# An antibody Fv against a Microbacteriaceae polyketide cyclase family protein

Target, a Microbacteriaceae protein of the polyketide cyclase / dehydrase and lipid transport family (possibly a single domain): MIEIARVTRTSTAPGSRFFERWCDLPSHPEWAPSMEYFVLDGPFALGATGRSRAVGGAETRFTVTRVGPGWSYADTTDLDGASLTVLHEAVDGEHGTTVTLTGLLDGDPAAVPGEALRVAFERDLESLTALLESVSPA

Starting antibody Fv: VH: QVKLQQSGAEFVKAGASVKLSCKTSGYTFTSLFIHWVKQSPGQGLEWIGEIYAVLEATNYNQKFKGKATLTVDKSSSTAYMHLNSLTSEDSAVYYCTSFTYNSSSWGQGTTVTVSS VL: DIELTQSPLSLPVSLGDQASISCTSSQSLLDSFGDRLLHWYLQKPGQSPKLLIYTISNRDSGVPDRFSGSGSGTDFTLKISRVEAADLGIYFCSQYFDNQLTFGGGTKLEIK

Structure prediction before any mutation:
Amino acid sequence: MIEIARVTRTSTAPGSRFFERWCDLPSHPEWAPSMEYFVLDGPFALGATGRSRAVGGAETRFTVTRVGPGWSYADTTDLDGASLTVLHEAVDGEHGTTVTLTGLLDGDPAAVPGEALRVAFERDLESLTALLESVSPA
Amino acid sequence: QVKLQQSGAEFVKAGASVKLSCKTSGYTFTSLFIHWVKQSPGQGLEWIGEIYAVLEATNYNQKFKGKATLTVDKSSSTAYMHLNSLTSEDSAVYYCTSFTYNSSSWGQGTTVTVSS
Amino acid sequence: DIELTQSPLSLPVSLGDQASISCTSSQSLLDSFGDRLLHWYLQKPGQSPKLLIYTISNRDSGVPDRFSGSGSGTDFTLKISRVEAADLGIYFCSQYFDNQLTFGGGTKLEIK
């Protein structure tokens, strides 16, 4: 796999709240401007499959490829001649939570423009961060 | 720090069922993965399965599929494990535990003794 | 299935000795994201396991610096530089990989 995009942001919201929203796949359009929908074929689990569509894109198939309790989630989307994995990480620290989205591509390097993905990540993460910081459980 | 408090010892006959509880406090319950672990005398620790509280999403060790059922009650911040069709091989201490990449908390354990 | 093999199964020591415990995973790969949730626990008689080392080499809060963890690939080691009476008990390694939690068979640290 080759890293084609990485975005990092700091938040006052706990990492577990980011993890919760990432795992609640059908809710992604509520905060992710880049996504039109996620639909699971069955219950959420590592290896669960479904369908998703990015805004302006075609419907694709995805698999949940990482569930790291309370801190990390990944899905892998089948593309023609390639696969795109989006790694989500949230690490709590003394000065807040560090939240990172990483795009990892396997196969044809032209399948996903890295700069376009980075811009989408920035918008999605900015939106989720704002959402979670406006709803304070503290 | 999440705190995990388990239900008391169970003394049951073979063929019966038992439901163990794990009450949590000190952290947001919906954010937790609750794991269940078996420790038999003279054996190590065996993972039974996990449940992600907010989604009630379960994942089981294949060995325990059909034996154990994991559930939660979000209103009481409590996880449950139901064990069916008990045999003497099910006599053990059962732990609930919750962990992340940098933390781990364990309940005090519940002893289940199955008599023939 | 992932297996964790601990050695030795029993480790008799004198107080003040250095102790070394090995944990070997049957899987040679890190996850595809470069992380491995390999933890070390101490279980004293009549108690539940307590975390010592998280993610290979990081000491949990309050764990003395005489405890150190290391390793890579399939081979991981817990070292105790100077054993104290409070360190006696059974040590377990665990790994959370591919959403499966696996434990080593345990190592009993005991007085000669």

The site spans helical target residues such as Phe19, Glu20 and Cys23, strand residues including Arg66, Val67 and Trp71, and loop residues Phe44, Leu46 and Pro69. Antibody residues are prefixed H: (heavy) or L: (light) and numbered sequentially along each chain; unprefixed residues belong to the target.

All structures are models, and every effect on binding comes from a computed interface score rather than an experiment. Each variant is compared with the baseline, the best design so far.

## The heavy-chain loops and CDR-L3

What happens when H:Tyr101 to Phe in CDR-H3 is paired with L:Tyr96 to Val in CDR-L3? Predicted affinity falls sharply. In the starting design, H:Tyr101 rests against Trp71 and Val91, and L:Tyr96 against Pro69. The variant, lacking a hydroxyl at one position and a whole ring at the other, cannot be placed reliably on the target. Either loss could be responsible.

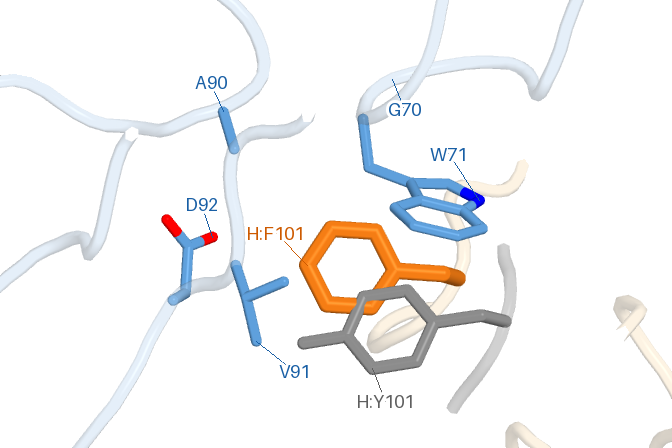
H:Tyr101 to Phe near Trp71, Val91 and Asp92, with the old side chain gray, the new one orange and target residues blue. Each close-up shows one of several predicted models, with close polar atoms joined by dashes; only those that persist from model to model count as bonds in the text.

How does H:Ser31 to Asn in CDR-H1 fare alongside H:Ala57 to Arg in CDR-H2? The predicted effect is strongly negative. H:Ser31 only grazes Ser16 and Glu20, while H:Ala57 sits against Phe44. No dependable arrangement emerges for the variant. A long, charged arginine may fit poorly beside that ring, but the edits are not tested separately.

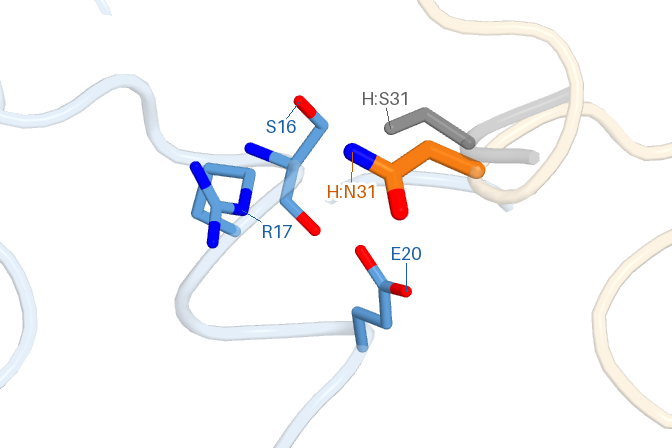
H:Ser31 to Asn near Ser16, Arg17 and Glu20, with the variant overlaid on the earlier pose.

What does H:Leu55 to Ile do in CDR-H2? It is predicted to diminish binding greatly. The leucine lies against Cys23 and Phe44, whereas with isoleucine the binding mode becomes uncertain. Both are equally large and nonpolar, so shape is the likely issue: isoleucine branches closer to the backbone.

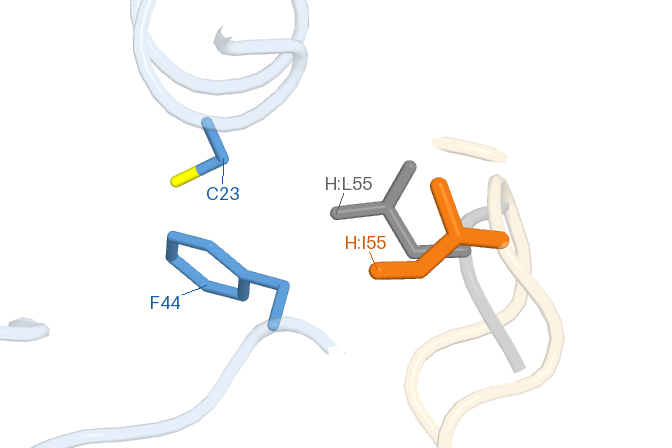
H:Leu55 to Ile beside Cys23 and Phe44.

## CDR-H3 and the light-chain loops

What about H:Tyr101 to His, alone? This variant is inferior by the score, and its position on the target is unresolved. The smaller, more polar ring may not reproduce tyrosine's fit against Trp71 and Val91, though there are no trustworthy new contacts to confirm that.

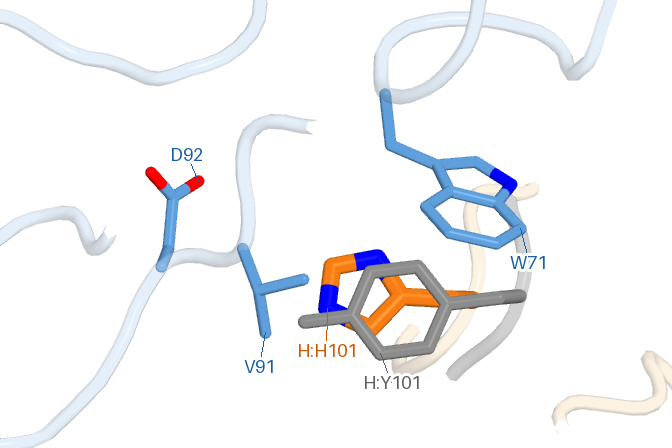
H:Tyr101 to His near Trp71, Val91 and Asp92.

What follows from H:Tyr101 to Gln together with L:Phe33 to Glu in CDR-L1? Predicted affinity falls steeply, with no convincing model of the complex. The rings that meet Trp71 and Val91 on the heavy side, and Arg66 and Thr85 on the light side, are both gone. Glutamate could in principle pair with Arg66, but nothing here suggests that it compensates.

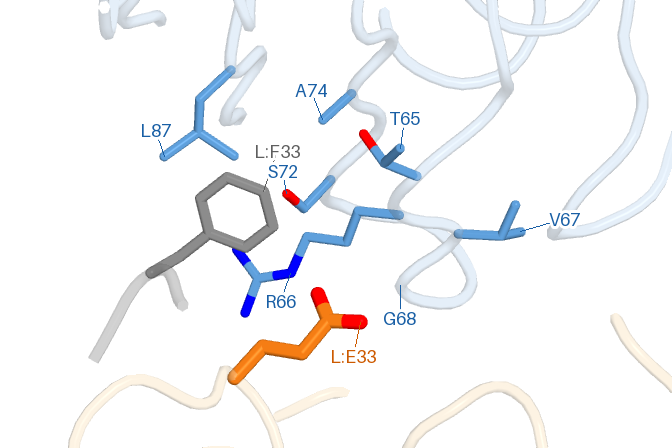
L:Phe33 to Glu near Arg66, Ala74 and Leu87, with the variant overlaid on the earlier pose.

How do L:Asp35 to Leu in CDR-L1 and L:Asn99 to Met in CDR-L3 perform? They are far inferior by the score. L:Asp35 brushes Arg66 and Trp71, while L:Asn99 leans on Leu46 and hydrogen-bonds to the Val67 backbone. The variant has no credible pose, perhaps because its nonpolar side chains can supply neither that bond nor a negative charge near Arg66.

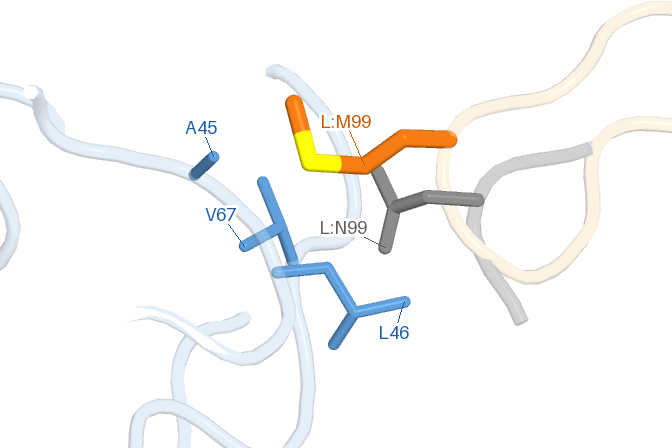
L:Asn99 to Met near Ala45, Leu46 and Val67.

What is the effect of H:Tyr101 to Lys with L:Leu37 to Met in CDR-L1? The pair is predicted to boost binding greatly and becomes the baseline. H:Lys101 keeps the Trp71 contact but gives up Val91, and L:Met37, like the leucine, only skims Trp71. H:Thr100 now meets Gly70, and H:Asn102 hydrogen-bonds to the Asp92 backbone. Meanwhile H:Tyr52 and H:Leu55 lose Cys23, and H:Val54 loses Glu20. Lysine's long, flexible chain may let CDR-H3 settle differently, but the credit belongs to the pair.

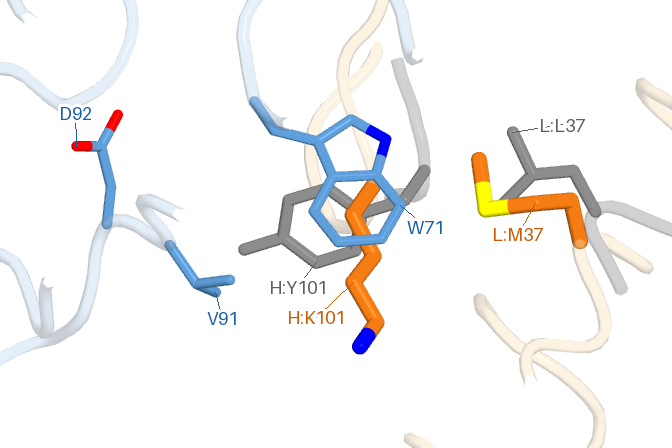
H:Tyr101 to Lys and L:Leu37 to Met, with Trp71, Val91 and Asp92.

## In and around the binding loops

How does the design respond to H:Thr58 to Ile in CDR-H2? Predicted affinity rises, and the edit is kept. Neither side chain makes lasting contact with the target, but H:Phe33 picks up packing against Val67. The benefit is presumably indirect, perhaps through loop positioning.

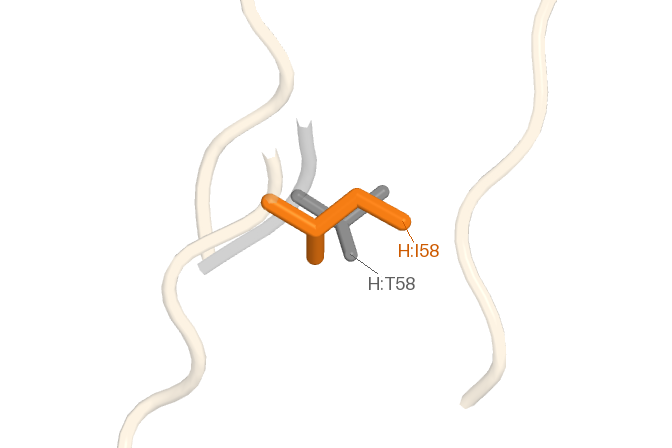
H:Thr58 to Ile, with no target residue close enough to draw.

What comes of L:Phe33 to His combined with L:Asn99 to Gly? The predicted effect is heavily negative, and the binding mode is left in doubt. In this baseline, L:Phe33 nestles among Met1, Arg66, Ala74, Thr85, Leu87 and Leu104, a largely nonpolar patch that probably suits histidine less well. Glycine also removes the side chain that reaches Leu46 and the Val67 backbone. Both edits could contribute.

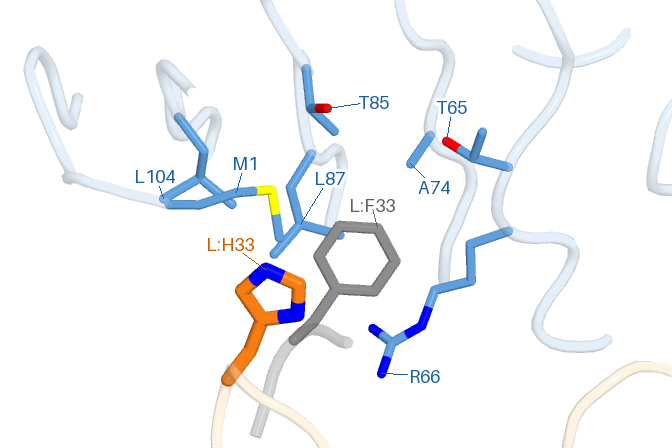
L:Phe33 to His near Arg66, Leu87 and Leu104, with the variant overlaid on the earlier pose.

Where do L:Ile56 to Val in CDR-L2 and L:Asp98 to Glu in CDR-L3 leave the design? It is superior by the score, so both edits join the baseline. L:Val56, like the isoleucine, has no persistent target contact. L:Glu98 lies against Leu46, which aspartate hardly reaches. The extra methylene is a plausible explanation, although it is not tested alone.

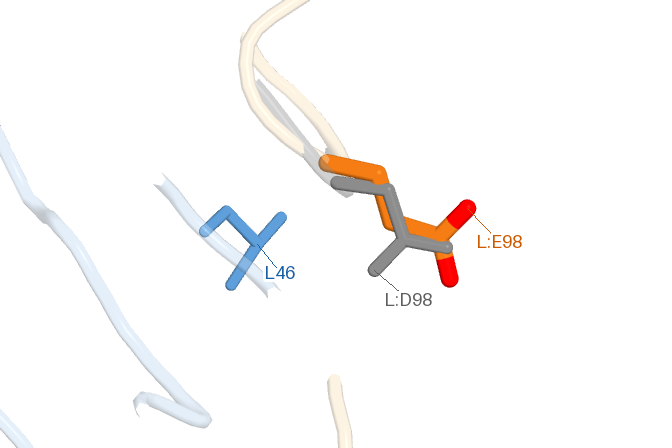
L:Asp98 to Glu beside Leu46.

And H:Phe33 to Ile in CDR-H1, with H:Thr100 to Ser in CDR-H3? Predicted affinity is essentially unchanged, and the baseline stays. H:Ile33 retains Phe19 and Pro69 but loses Val67; H:Ser100 retains Gly70 but loses Trp71. New packing of H:Ser31 on Arg17, H:Tyr52 on Val67 and H:Val54 on Glu20 may offset what the smaller side chains give up.

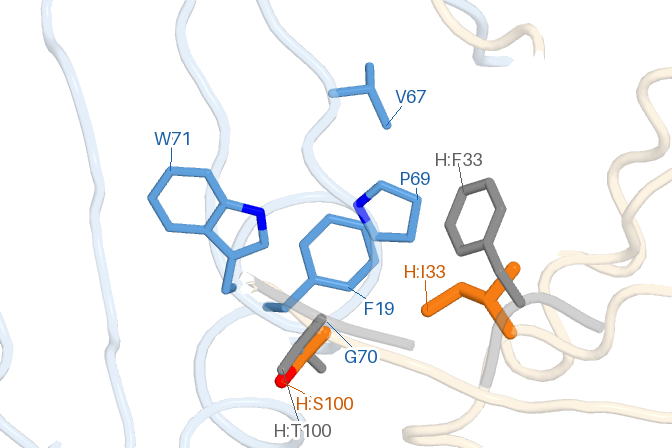
H:Phe33 to Ile and H:Thr100 to Ser, with Phe19, Val67, Pro69, Gly70 and Trp71.

What does H:Asn102 to Tyr do in CDR-H3? It is predicted to diminish binding substantially. The hydrogen bond to the Asp92 backbone gives way to packing on Val91, while H:Thr100 loses Trp71 and H:Ser31 loses its packing on Glu20. A compact hydrogen-bonding group appears to serve this spot better than a bulky ring.

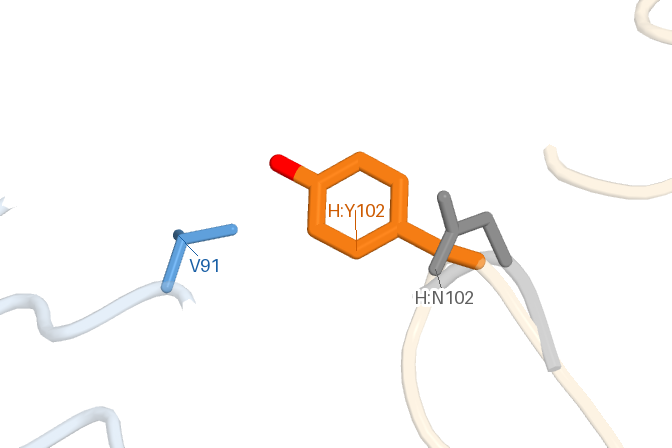
H:Asn102 to Tyr near Val91, with the old binder overlaid on the new pose.

## CDR-H2 and the light-chain loops

How does H:Ala53 to Pro in CDR-H2 fare with L:Ser32 to Gln in CDR-L1? The predicted effect is positive, and both are carried forward. L:Gln32 hydrogen-bonds to the Thr65 backbone, whereas serine only grazes Met1. H:Pro53, like alanine, makes no sustained target contact, but its neighbors H:Val54 and H:Leu55 regain Glu20 and Cys23. H:Ser31 trades a hydrogen bond to Ser16 and packing on Glu20 for a hydrogen bond to Glu20, and H:Tyr27 loses its packing on Ser16. Glutamine's reach and proline's rigidity may both help.

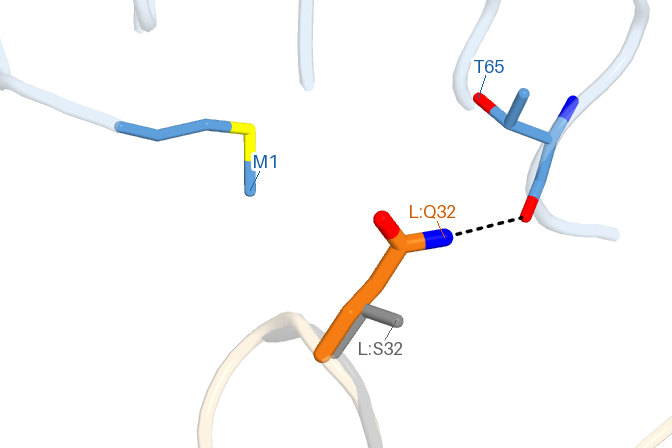
L:Ser32 to Gln near Met1 and Thr65.

What about L:Asp60 to Tyr in CDR-L2 plus L:Phe97 to Leu in CDR-L3? The predicted effect is neutral, and neither edit is adopted. Neither position consistently touches the target before or after, which probably explains the tolerance.

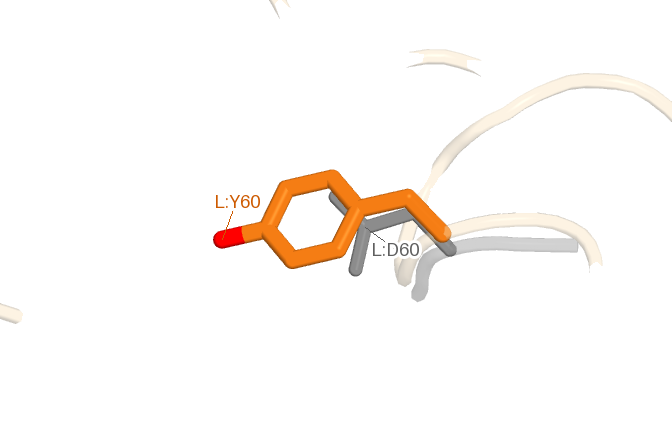
L:Asp60 to Tyr, with no target residue near enough to show.

What results from L:Asp31 to Trp and L:Asp35 to Val, both in CDR-L1? Predicted affinity falls a long way, and the baseline stands. Each aspartate forms a salt bridge with Arg66, and without them no reliable pose is found. Removing L:Asp35 would relieve a like-charge approach to Glu89, but losing the pairing with Arg66, or adding tryptophan's bulk, seems to matter more.

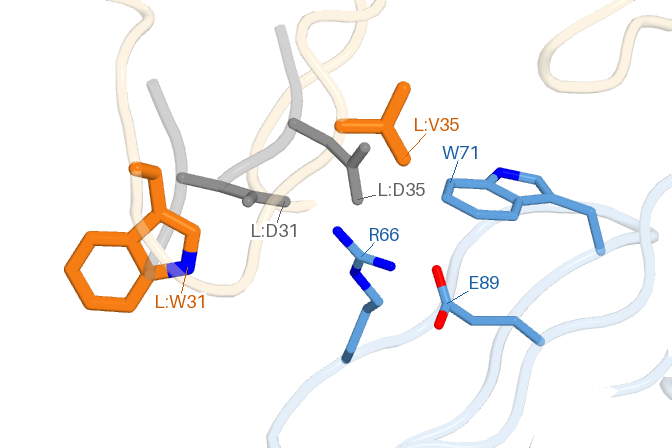
L:Asp31 to Trp and L:Asp35 to Val near Arg66, Trp71 and Glu89, with the variant overlaid on the earlier pose.

## The whole interface

The best design carries H:Ala53 to Pro, H:Thr58 to Ile, H:Tyr101 to Lys, L:Ser32 to Gln, L:Leu37 to Met, L:Ile56 to Val and L:Asp98 to Glu. It is far superior to the start by the score, and its interface is modelled with confidence.

Its sequence: VH: QVKLQQSGAEFVKAGASVKLSCKTSGYTFTSLFIHWVKQSPGQGLEWIGEIYPVLEAINYNQKFKGKATLTVDKSSSTAYMHLNSLTSEDSAVYYCTSFTKNSSSWGQGTTVTVSS VL: DIELTQSPLSLPVSLGDQASISCTSSQSLLDQFGDRMLHWYLQKPGQSPKLLIYTVSNRDSGVPDRFSGSGSGTDFTLKISRVEAADLGIYFCSQYFENQLTFGGGTKLEIK

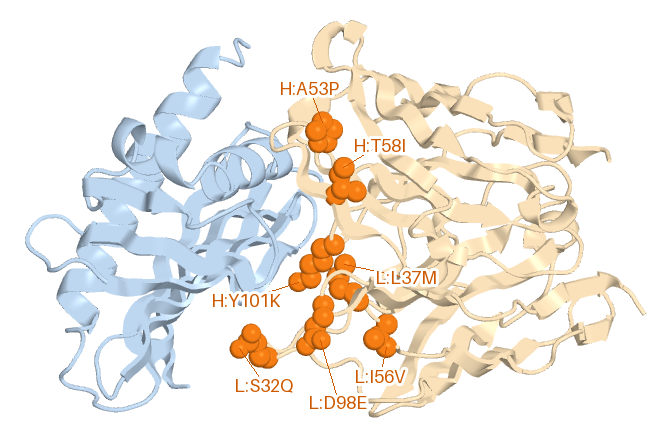
The whole final complex, with the target pale blue, the binder pale orange and side chains that differ from the start as orange spheres.

What does this target want from a binder? The predictions favor nonpolar packing around its helical region: H:Leu55 on Cys23 and Phe44, H:Tyr52 on Phe19 and Cys23, and H:Phe33 on Phe19, Val67 and Pro69, where isoleucine is tolerated in one pairing. On the light side, they favor L:Tyr96 against Pro69 and L:Phe33 in the patch around Leu87, with acidic L:Asp31 and L:Asp35 flanking Arg66.

They also favor polar side chains that reach the target backbone: H:Asn102 to Asp92, L:Asn99 to Val67 and L:Gln32 to Thr65. Small hydroxyl residues, H:Thr30 and H:Ser31, hydrogen-bond to Glu20. Against Trp71, H:Lys101 is preferred, at least alongside L:Met37.

The clearest edits to avoid, each tested alone, are H:Leu55 to Ile, H:Asn102 to Tyr and H:Tyr101 to His. Paired edits also warn against making L:Phe33 polar, stripping the amide from L:Asn99 or removing the acids beside Arg66.